The starting design is a 118-residue nanobody that finds no reliable position on its target, a bacterial ABM domain-containing protein. All structures and outcomes here are computed predictions, untested by experiment.

Target sequence: MIQISGTIKLGRTIDAATRKAIVEMVRASRAEDGCLDYTFASDIADPDTLILFERWRDRAALDAHGQSEHMAEFQKVMAANPPQSRDLRIYETDDGQPLG

Starting design: EVQLVESGGGLVQPGGSLRLSCAASGFPLSTSPVSWVRQAPGKGLEWIGRISLYGFTDYNPSLKSLVTISRDNSKNTLYLQMNSLRAEDTATYYCARLNAKKKVMDYWGQGTTVTVSS

The predicted pose of the binder on its target:
């Protein structure tokens, strides 16, 4: 299982075009074979920071995601309004244990 | 247009080392997995290894101690480091891009020839 997670600092309030692109990216990614989770969220304590959380079954699923049309469209939108910074990390790991 | 161009081949003595390069154009290496494959004279294709668009490397188990694949995204170039070369490593070496959706290698370089000879 592969997890990608971290933060994206926008440096500005999210605009309507970026918000729409994120929603489209999330919905398309969740429909992919091998996508276990795909979520953008706002940091409650710093709303101009996005949190990204993805889980993929295997490397093949992640490679197909990287080559997808919705990834290419999303990258065009983000390139037009690039974030201030990103800190994303990739983990090859197990499914973990329930906490609690 | 998508192009892959291998270089760095040549004559090397047994026990020597060599680094091959694969310069990509028409796509960023950060967007597709790319493999190294070789073909010895009169033999079939032998897969050496690959690097994913996310930086994961996988190797042919029989070669993994002898080779290292790396990538320089600023130069859009893939590398194959080979160590402790033997006569059986004489081959034409190719880089090839994977289409993960179709599960085929859709673009190939012209190859670079390595000859290991005393």
């Amino acid at each position: 299982m592969i997890q990608i997670s971290g933060t994206i600092k926008l440096g500005r309030t999210i605009d309507a075009a970026t918000r729409k692109a994120i929603v489209e990216m999330v919905r398309a990614s969740r429909a992919e074979d091998g996508c276990l989770d795909y979520t953008f969220a706002s940091d409650i304590a710093d709303p101009d920071t996005l949190i990204l959380f993805e889980r993929w079954r295997d490397r093949a699923a992640l490679d197909a995601h990287g080559q997808s049309e919705h990834m290419a469209e999303f990258q065009k939108v983000m390139a037009a309004n690039p974030p201030q910074s990103r800190d994303l990390r990739i983990y090859e790991t197990d499914d973990g244990q329930p906490l609690g | 247009e998508v192009q892959l161009v291998e270089s760095g081949g040549g004559l090397v003595q047994p026990g020597g080392s060599l680094r091959l390069s694969c310069a990509a154009s028409g796509f960023p290496l950060s967007t597709s997995p790319v493999s190294w494959v070789r073909q010895a004279p009169g033999k079939g294709l032998e897969w050496i290894g690959r690097i994913s668009l996310y930086g994961f490397t996988d190797y042919n188990p029989s070669l993994k101690s002898l080779v290292t694949i790396s990538r320089d995204n600023s130069k859009n170039t893939l590398y194959l480091q080979m160590n402790s070369l033997r006569a059986e490593d004489t081959a034409t070496y190719y880089c090839a891009r994977l289409n993960a959706k179709k599960k085929v290698m859709d673009y190939w370089g012209q190859g670079t020839t390595v000859t290991v000879s005393s």

Residues are numbered sequentially along each chain, without an antibody numbering scheme. Substitutions are always in the binder, whose binding loops are CDR1, CDR2 and CDR3. Each variant is compared with the template, the best design so far.

## Variant 1: Y54T and F56N

Problem: Two CDR2 aromatics, Tyr54 and Phe56, become small polar residues. Neither has contacts that can be assigned. Does this cost us anything in predicted binding?

Solution: Yes, predicted binding drops, and the start remains the template. The variant is no more reliably placed, so contacts cannot explain the loss.

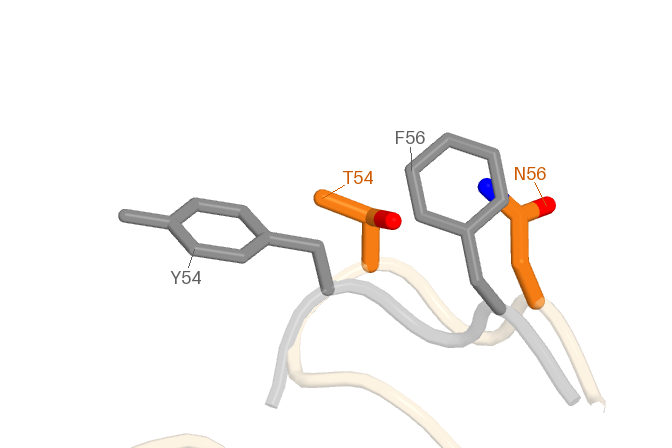
Y54T and F56N, with the old binder laid onto the new pose: old side chains are gray, new ones orange, and target residues, blue in close-ups, are too distant to appear. Here and below, any dashes link polar atoms that lie close in one sampled model; the discussion ignores those that don't recur across predictions.

## Variant 2: S32Y and S52G

Problem: Ser32 in CDR1 becomes tyrosine and Ser52 in CDR2 becomes glycine. Neither serine has a dependable partner. Is the binder predicted to be less effective?

Solution: No, it is predicted to be more effective, and becomes the template. The binder now settles on the target, with Tyr32 against the target's helical Gln67, while Gly52 makes no consistent contact. The ring may add packing, or glycine may help CDR2 fit; their effects cannot be separated.

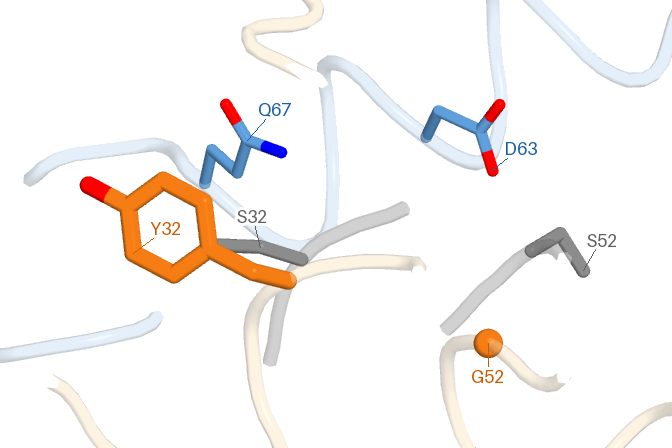
S32Y and S52G, with target Asp63 and Gln67.

## Variant 3: R50S and Y54T

Problem: In CDR2, Arg50 forms a salt bridge with target Asp63 and lies against the similarly charged target Arg59. Tyr54 touches Ile4 and hydrogen-bonds to Glu54, both on target strands. Is shortening them to serine and threonine a predicted gain, loss or neutral change?

Solution: A large predicted loss, with no dependable placement. The shorter side chains probably cannot reach either acidic partner. The template stays.

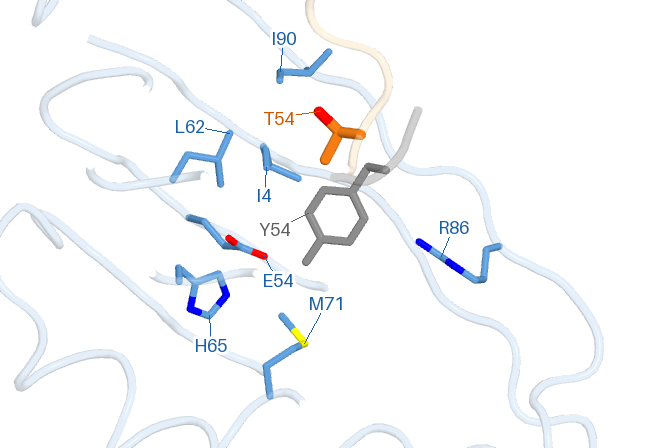
Y54T, with target residues including Ile4, Glu54 and His65.

## Variant 4: A100V

Problem: Ala100 in CDR3 rests against target Asp63 and Ala64 and makes a backbone hydrogen bond with target Gln67. Does valine here cost any predicted binding?

Solution: Yes, modelled binding weakens, so alanine stays. The binder's position becomes uncertain, perhaps because valine, which branches next to the backbone, fits poorly so close to the helix.

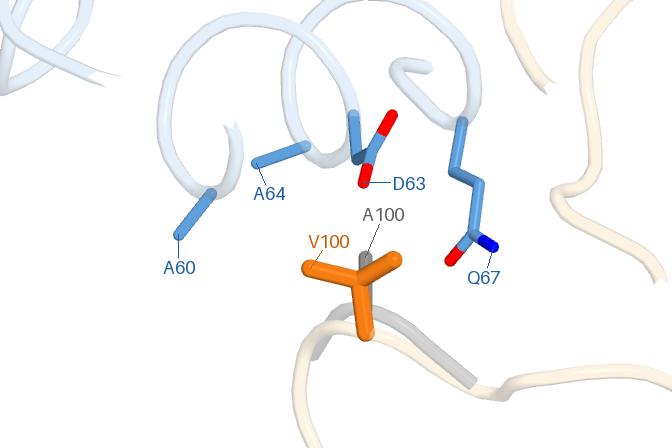
A100V, with target Ala60, Asp63, Ala64 and Gln67.

## Variant 5: F56R

Problem: Phe56 in CDR2 lies against target Arg59 and Ile90. Does arginine in its place render the binder less effective in the prediction?

Solution: Yes, it is predicted to be less effective, and is set aside. Arg56 keeps the Ile90 contact and adds a salt bridge to target Glu92, but brings positive charge close to Arg59. That repulsion, with the loss of the ring's packing, may outweigh the new bridge.

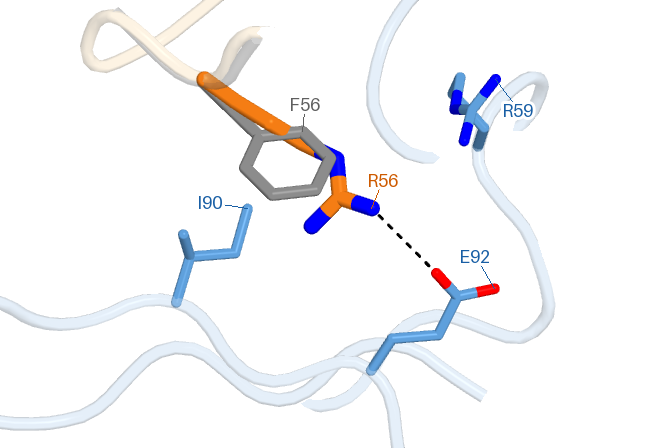
F56R, with target Arg59, Ile90 and Glu92.

## Variant 6: Y32V and F56Q

Problem: Tyr32, which touches target Gln67, becomes valine. Phe56, against target Arg59 and Ile90, becomes glutamine. Is the prediction gain, loss or neutral?

Solution: A predicted loss, leaving the template unchanged. The variant has no settled position. Removing two rings plausibly takes packing surface from both loops, though neither substitution can be blamed alone.

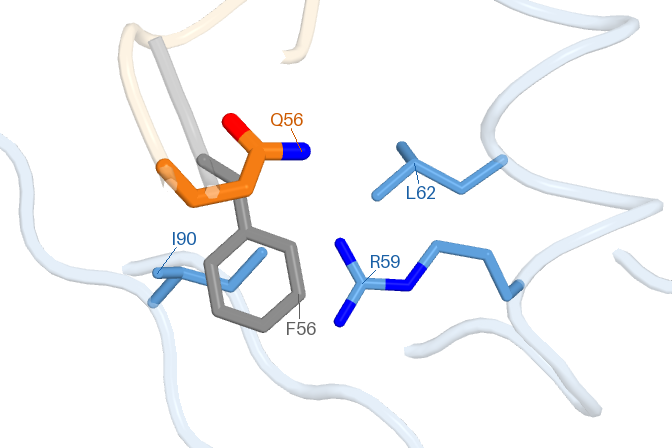
F56Q, with target Arg59, Leu62 and Ile90.

## Variant 7: L53T and K101N

Problem: Leu53 in CDR2 nestles against target Leu62, Gly66 and Met71, while Lys101 in CDR3 only grazes target Gln67. Do threonine and asparagine, respectively, cost us predicted binding?

Solution: Yes, computed binding falls, and the template stands. With the variant unreliably placed, the old contacts are the only guide. They point to L53T, since a short polar side chain would cover that hydrophobic patch poorly, but K101N may contribute.

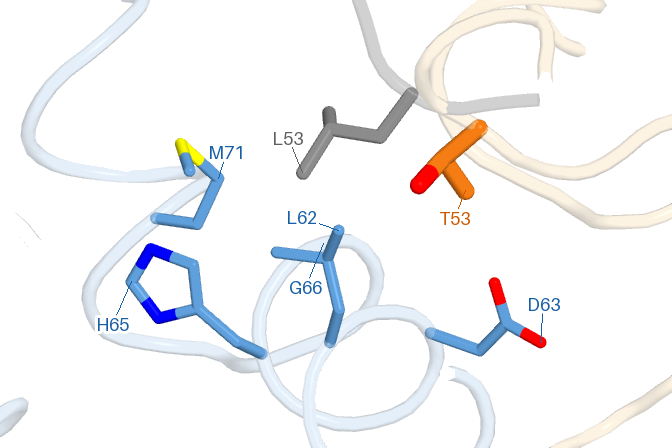
L53T, with target residues including Leu62, Gly66 and Met71.

## Variant 8: Y32N and L98F

Problem: Tyr32, against target Gln67, becomes asparagine. Leu98 in CDR3, which touches target Asp63 and makes a backbone hydrogen bond with Gln67, becomes phenylalanine. Should we expect a less effective binder?

Solution: No, predicted binding improves, and this variant becomes the template. Asn32 both touches and hydrogen-bonds to Gln67, and the binder's Pro33 now meets Gln67 too. Phe98 keeps the backbone bond but gives up the Asp63 contact. Pairing two amides, each able to donate and accept hydrogen bonds, may explain the gain, although the substitutions arrive together.

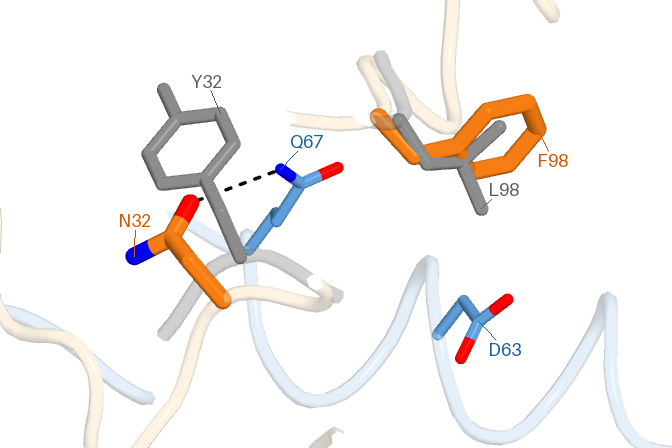
L98F and Y32N, with target Asp63 and Gln67.

## Variant 9: R50E and F56W

Problem: Arg50, bridged to target Asp63 beside target Arg59, becomes glutamate. Phe56, now touching target Ile2, Arg59, Ile90 and Glu92, becomes tryptophan. Which label fits predicted binding: gain, loss or neutral?

Solution: A large predicted loss, and neither substitution is kept. The binder has no reliable placement. Glutamate could be repelled by Asp63, despite the positive Arg59 nearby, and tryptophan may be too bulky for its site.

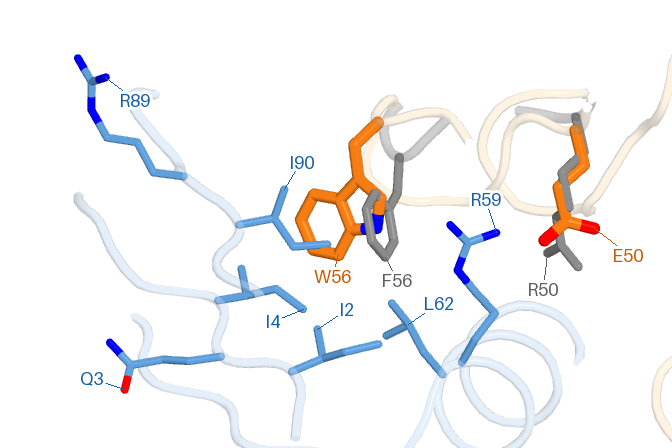
F56W and R50E laid onto the earlier design's pose, with target residues including Ile2, Arg59 and Ile90.

## Variant 10: F56H

Problem: Phe56 touches target Ile2, Arg59, Ile90 and Glu92. Does histidine, a smaller and more polar ring, cost anything in predicted binding?

Solution: No, it gains predicted binding, and His56 enters the template. It keeps the Ile90 contact and hydrogen-bonds to Arg59, while the binder's Thr31 gains a hydrogen bond to the backbone of target Gly66. Neutral histidine can both pack and accept a hydrogen bond, which probably suits this partly hydrophobic, partly charged site better than phenylalanine or arginine does.

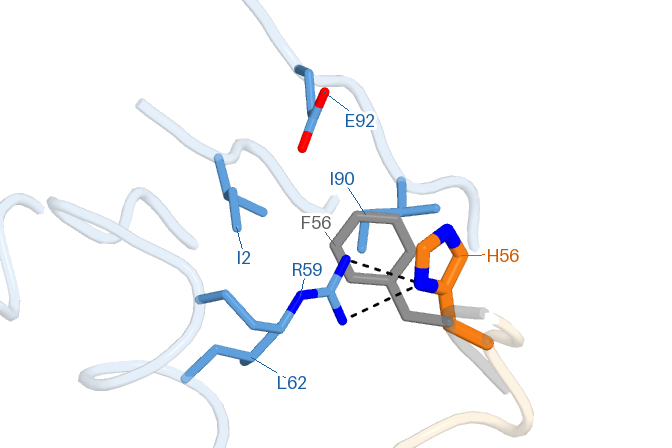
F56H, with target residues including Arg59, Ile90 and Glu92.

## Variant 11: D58R and R97K

Problem: Asp58 in CDR2, which brushes target Arg59, becomes arginine. Arg97 in CDR3, only just touching target Gln67, becomes lysine. Is the modelled binder less effective?

Solution: Yes, it is predicted to be far less effective, and the template stays. Its placement is uncertain, and such light contacts hardly explain the drop. Arg58 may repel target Arg59, or Arg97 may support the binder's own structure in a way lysine cannot.

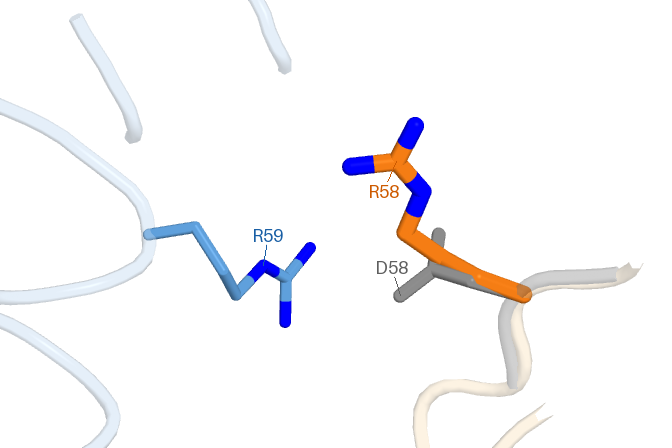
D58R laid onto the earlier design's pose, with target Arg59.

## Variant 12: R50W and H56V

Problem: Arg50, the salt-bridge partner of target Asp63, becomes tryptophan. His56, bonded to target Arg59 and touching target Ile90, becomes valine. Is this a predicted gain, loss or neutral change?

Solution: A large predicted loss, so both are dropped. The binder stays docked, but Trp50 only skims Arg59 and Asp63. Val56 touches Arg59 and Ile90 and makes a backbone hydrogen bond with Arg59. The missing salt bridge is a likely cause, though losing histidine may also matter.

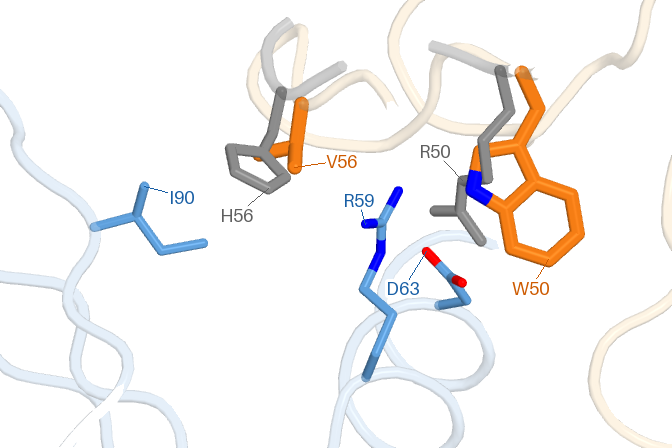
H56V and R50W, with target Arg59, Asp63 and Ile90.

## Variant 13: H56Y and A100Y

Problem: Tyrosine replaces both His56, beside target Arg59 and Ile90, and Ala100, against target Asp63 and Ala64. Does the pair cost us predicted binding?

Solution: Yes, predicted binding falls sharply, and the template is retained. Both tyrosines keep those neighbours. Tyr56 adds a hydrogen bond to target Glu92, while Tyr100 reaches target Ala60 and hydrogen-bonds to Asp63. These contacts do not explain the loss, though the added bulk may strain the overall fit. A richer set of contacts need not mean a better design.

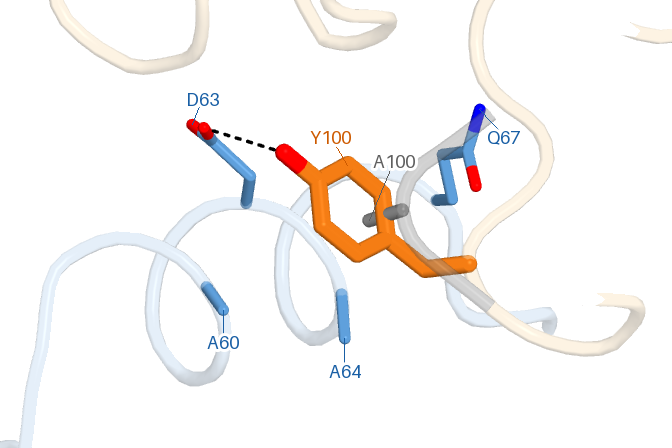
A100Y, with target Ala60, Asp63, Ala64 and Gln67.

## Variant 14: T31H and L53Q

Problem: Thr31 in CDR1 bonds to the backbone of target Gly66 and touches target Met71 and Gln75. Leu53 covers target Leu62, Gly66 and Met71. Are histidine at 31 and glutamine at 53 predicted to make the binder less effective?

Solution: Yes, expected binding is far weaker, and neither is adopted. The binder loses its defined position. Both substitutions fall on one patch, where histidine may disrupt the hydrogen bond and glutamine would put a polar group against hydrophobic side chains.

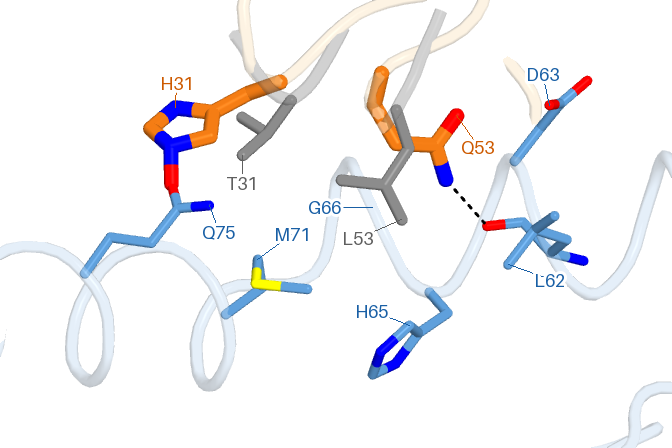
L53Q and T31H, with target residues including Leu62, Gly66, Met71 and Gln75.

## Variant 15: R50N and F98L

Problem: Arg50, paired with target Asp63, becomes asparagine. Phe98, with its backbone bond to target Gln67, reverts to leucine. Is the computed result gain, loss or neutral?

Solution: A computed loss, so the template holds. Leu98 keeps the backbone bond, but Asn50 loses the salt bridge and merely brushes target Arg59. The binder's Thr31 also loses its bond to target Gly66. Every variant replacing Arg50 has fared worse, suggesting that the bridge matters, although each carries a second substitution.

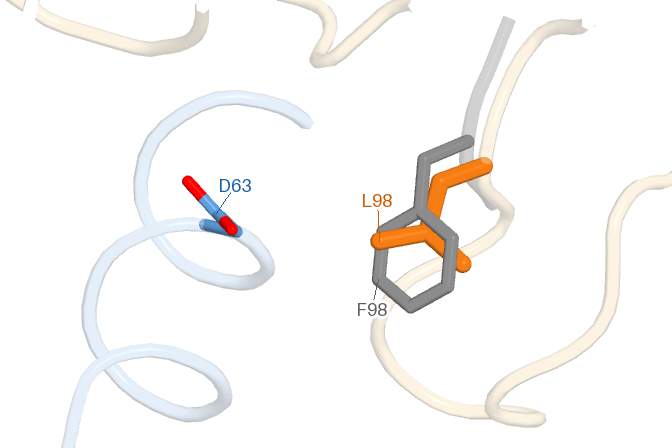
F98L, with target Asp63.

## Variant 16: R97G

Problem: Arg97 in CDR3 makes only glancing contact with target Gln67. Does glycine here cost any predicted binding?

Solution: Yes, a great deal of predicted binding is lost, and arginine stays. Gly97 has no consistent target contact, but so small a change at the interface does not account for the result. Arg97 may help hold CDR3 in shape, a role that flexible glycine, and possibly the lysine tried earlier, cannot fill.

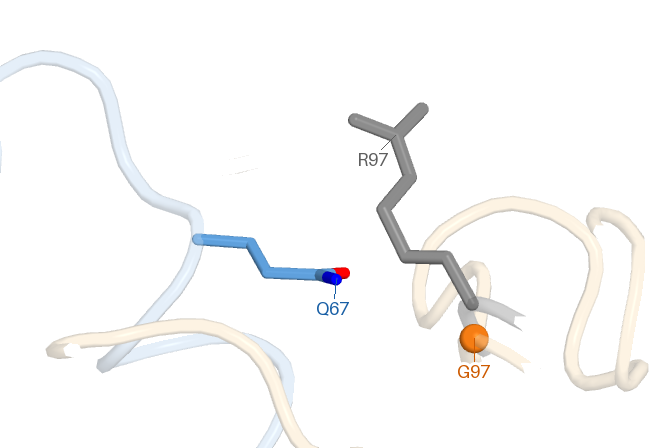
R97G, with target Gln67.

## Variant 17: N32V and Y54M

Problem: Asn32, hydrogen-bonded to target Gln67, becomes valine. Tyr54, which lies against target Ile4 and Leu88 and hydrogen-bonds to target Glu54, becomes methionine. Is the binder predicted to be less effective?

Solution: Yes, it is predicted to be much less effective, and the template remains. No dependable placement emerges. Neither new side chain can reproduce the hydrogen bond it replaces, which probably loosens the hold on both helix and strands.

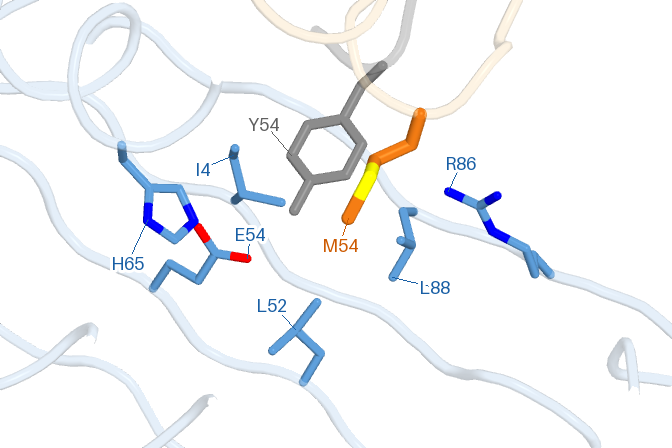
Y54M, with target residues including Ile4, Glu54 and Leu88.

## What this target wants

The best design is variant 10, which differs from the start by S32N, S52G, F56H and L98F. Its predicted binding is far better than the start's, though confidence in the modelled interface is only moderate.

Final design: EVQLVESGGGLVQPGGSLRLSCAASGFPLSTNPVSWVRQAPGKGLEWIGRIGLYGHTDYNPSLKSLVTISRDNSKNTLYLQMNSLRAEDTATYYCARFNAKKKVMDYWGQGTTVTVSS

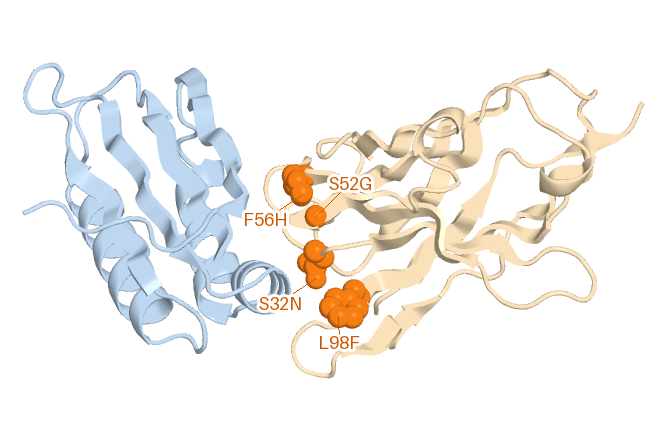
The final complex, with the target pale blue, the binder pale orange and side chains that differ from the start as orange spheres.

Along the target's helical surface, the predictions favor well-placed polar partners. Target Gln67 is met by a small amide at binder position 32, by Pro33, and by backbone hydrogen bonds involving Phe98 and Ala100. Target Asp63 favors the long, positive Arg50, and Thr31 supplies a hydrogen bond to the backbone of target Gly66.

In CDR2, they favor a hydrophobic leucine at 53 against target Leu62 and Met71, and a tyrosine at 54 that covers target Ile4 and Leu88 while bonding to target Glu54. At 56, a compact polar ring suits target Arg59 and Ile90.

The predictions argue against positive charge at 56, and perhaps at 58, near target Arg59. They also disfavor enlarging Ala100 or replacing Arg97, however little that arginine touches the target. The evidence is most direct at 56, 97 and 100, where single substitutions are tested; the other preferences are inferred from paired substitutions and modelled contacts.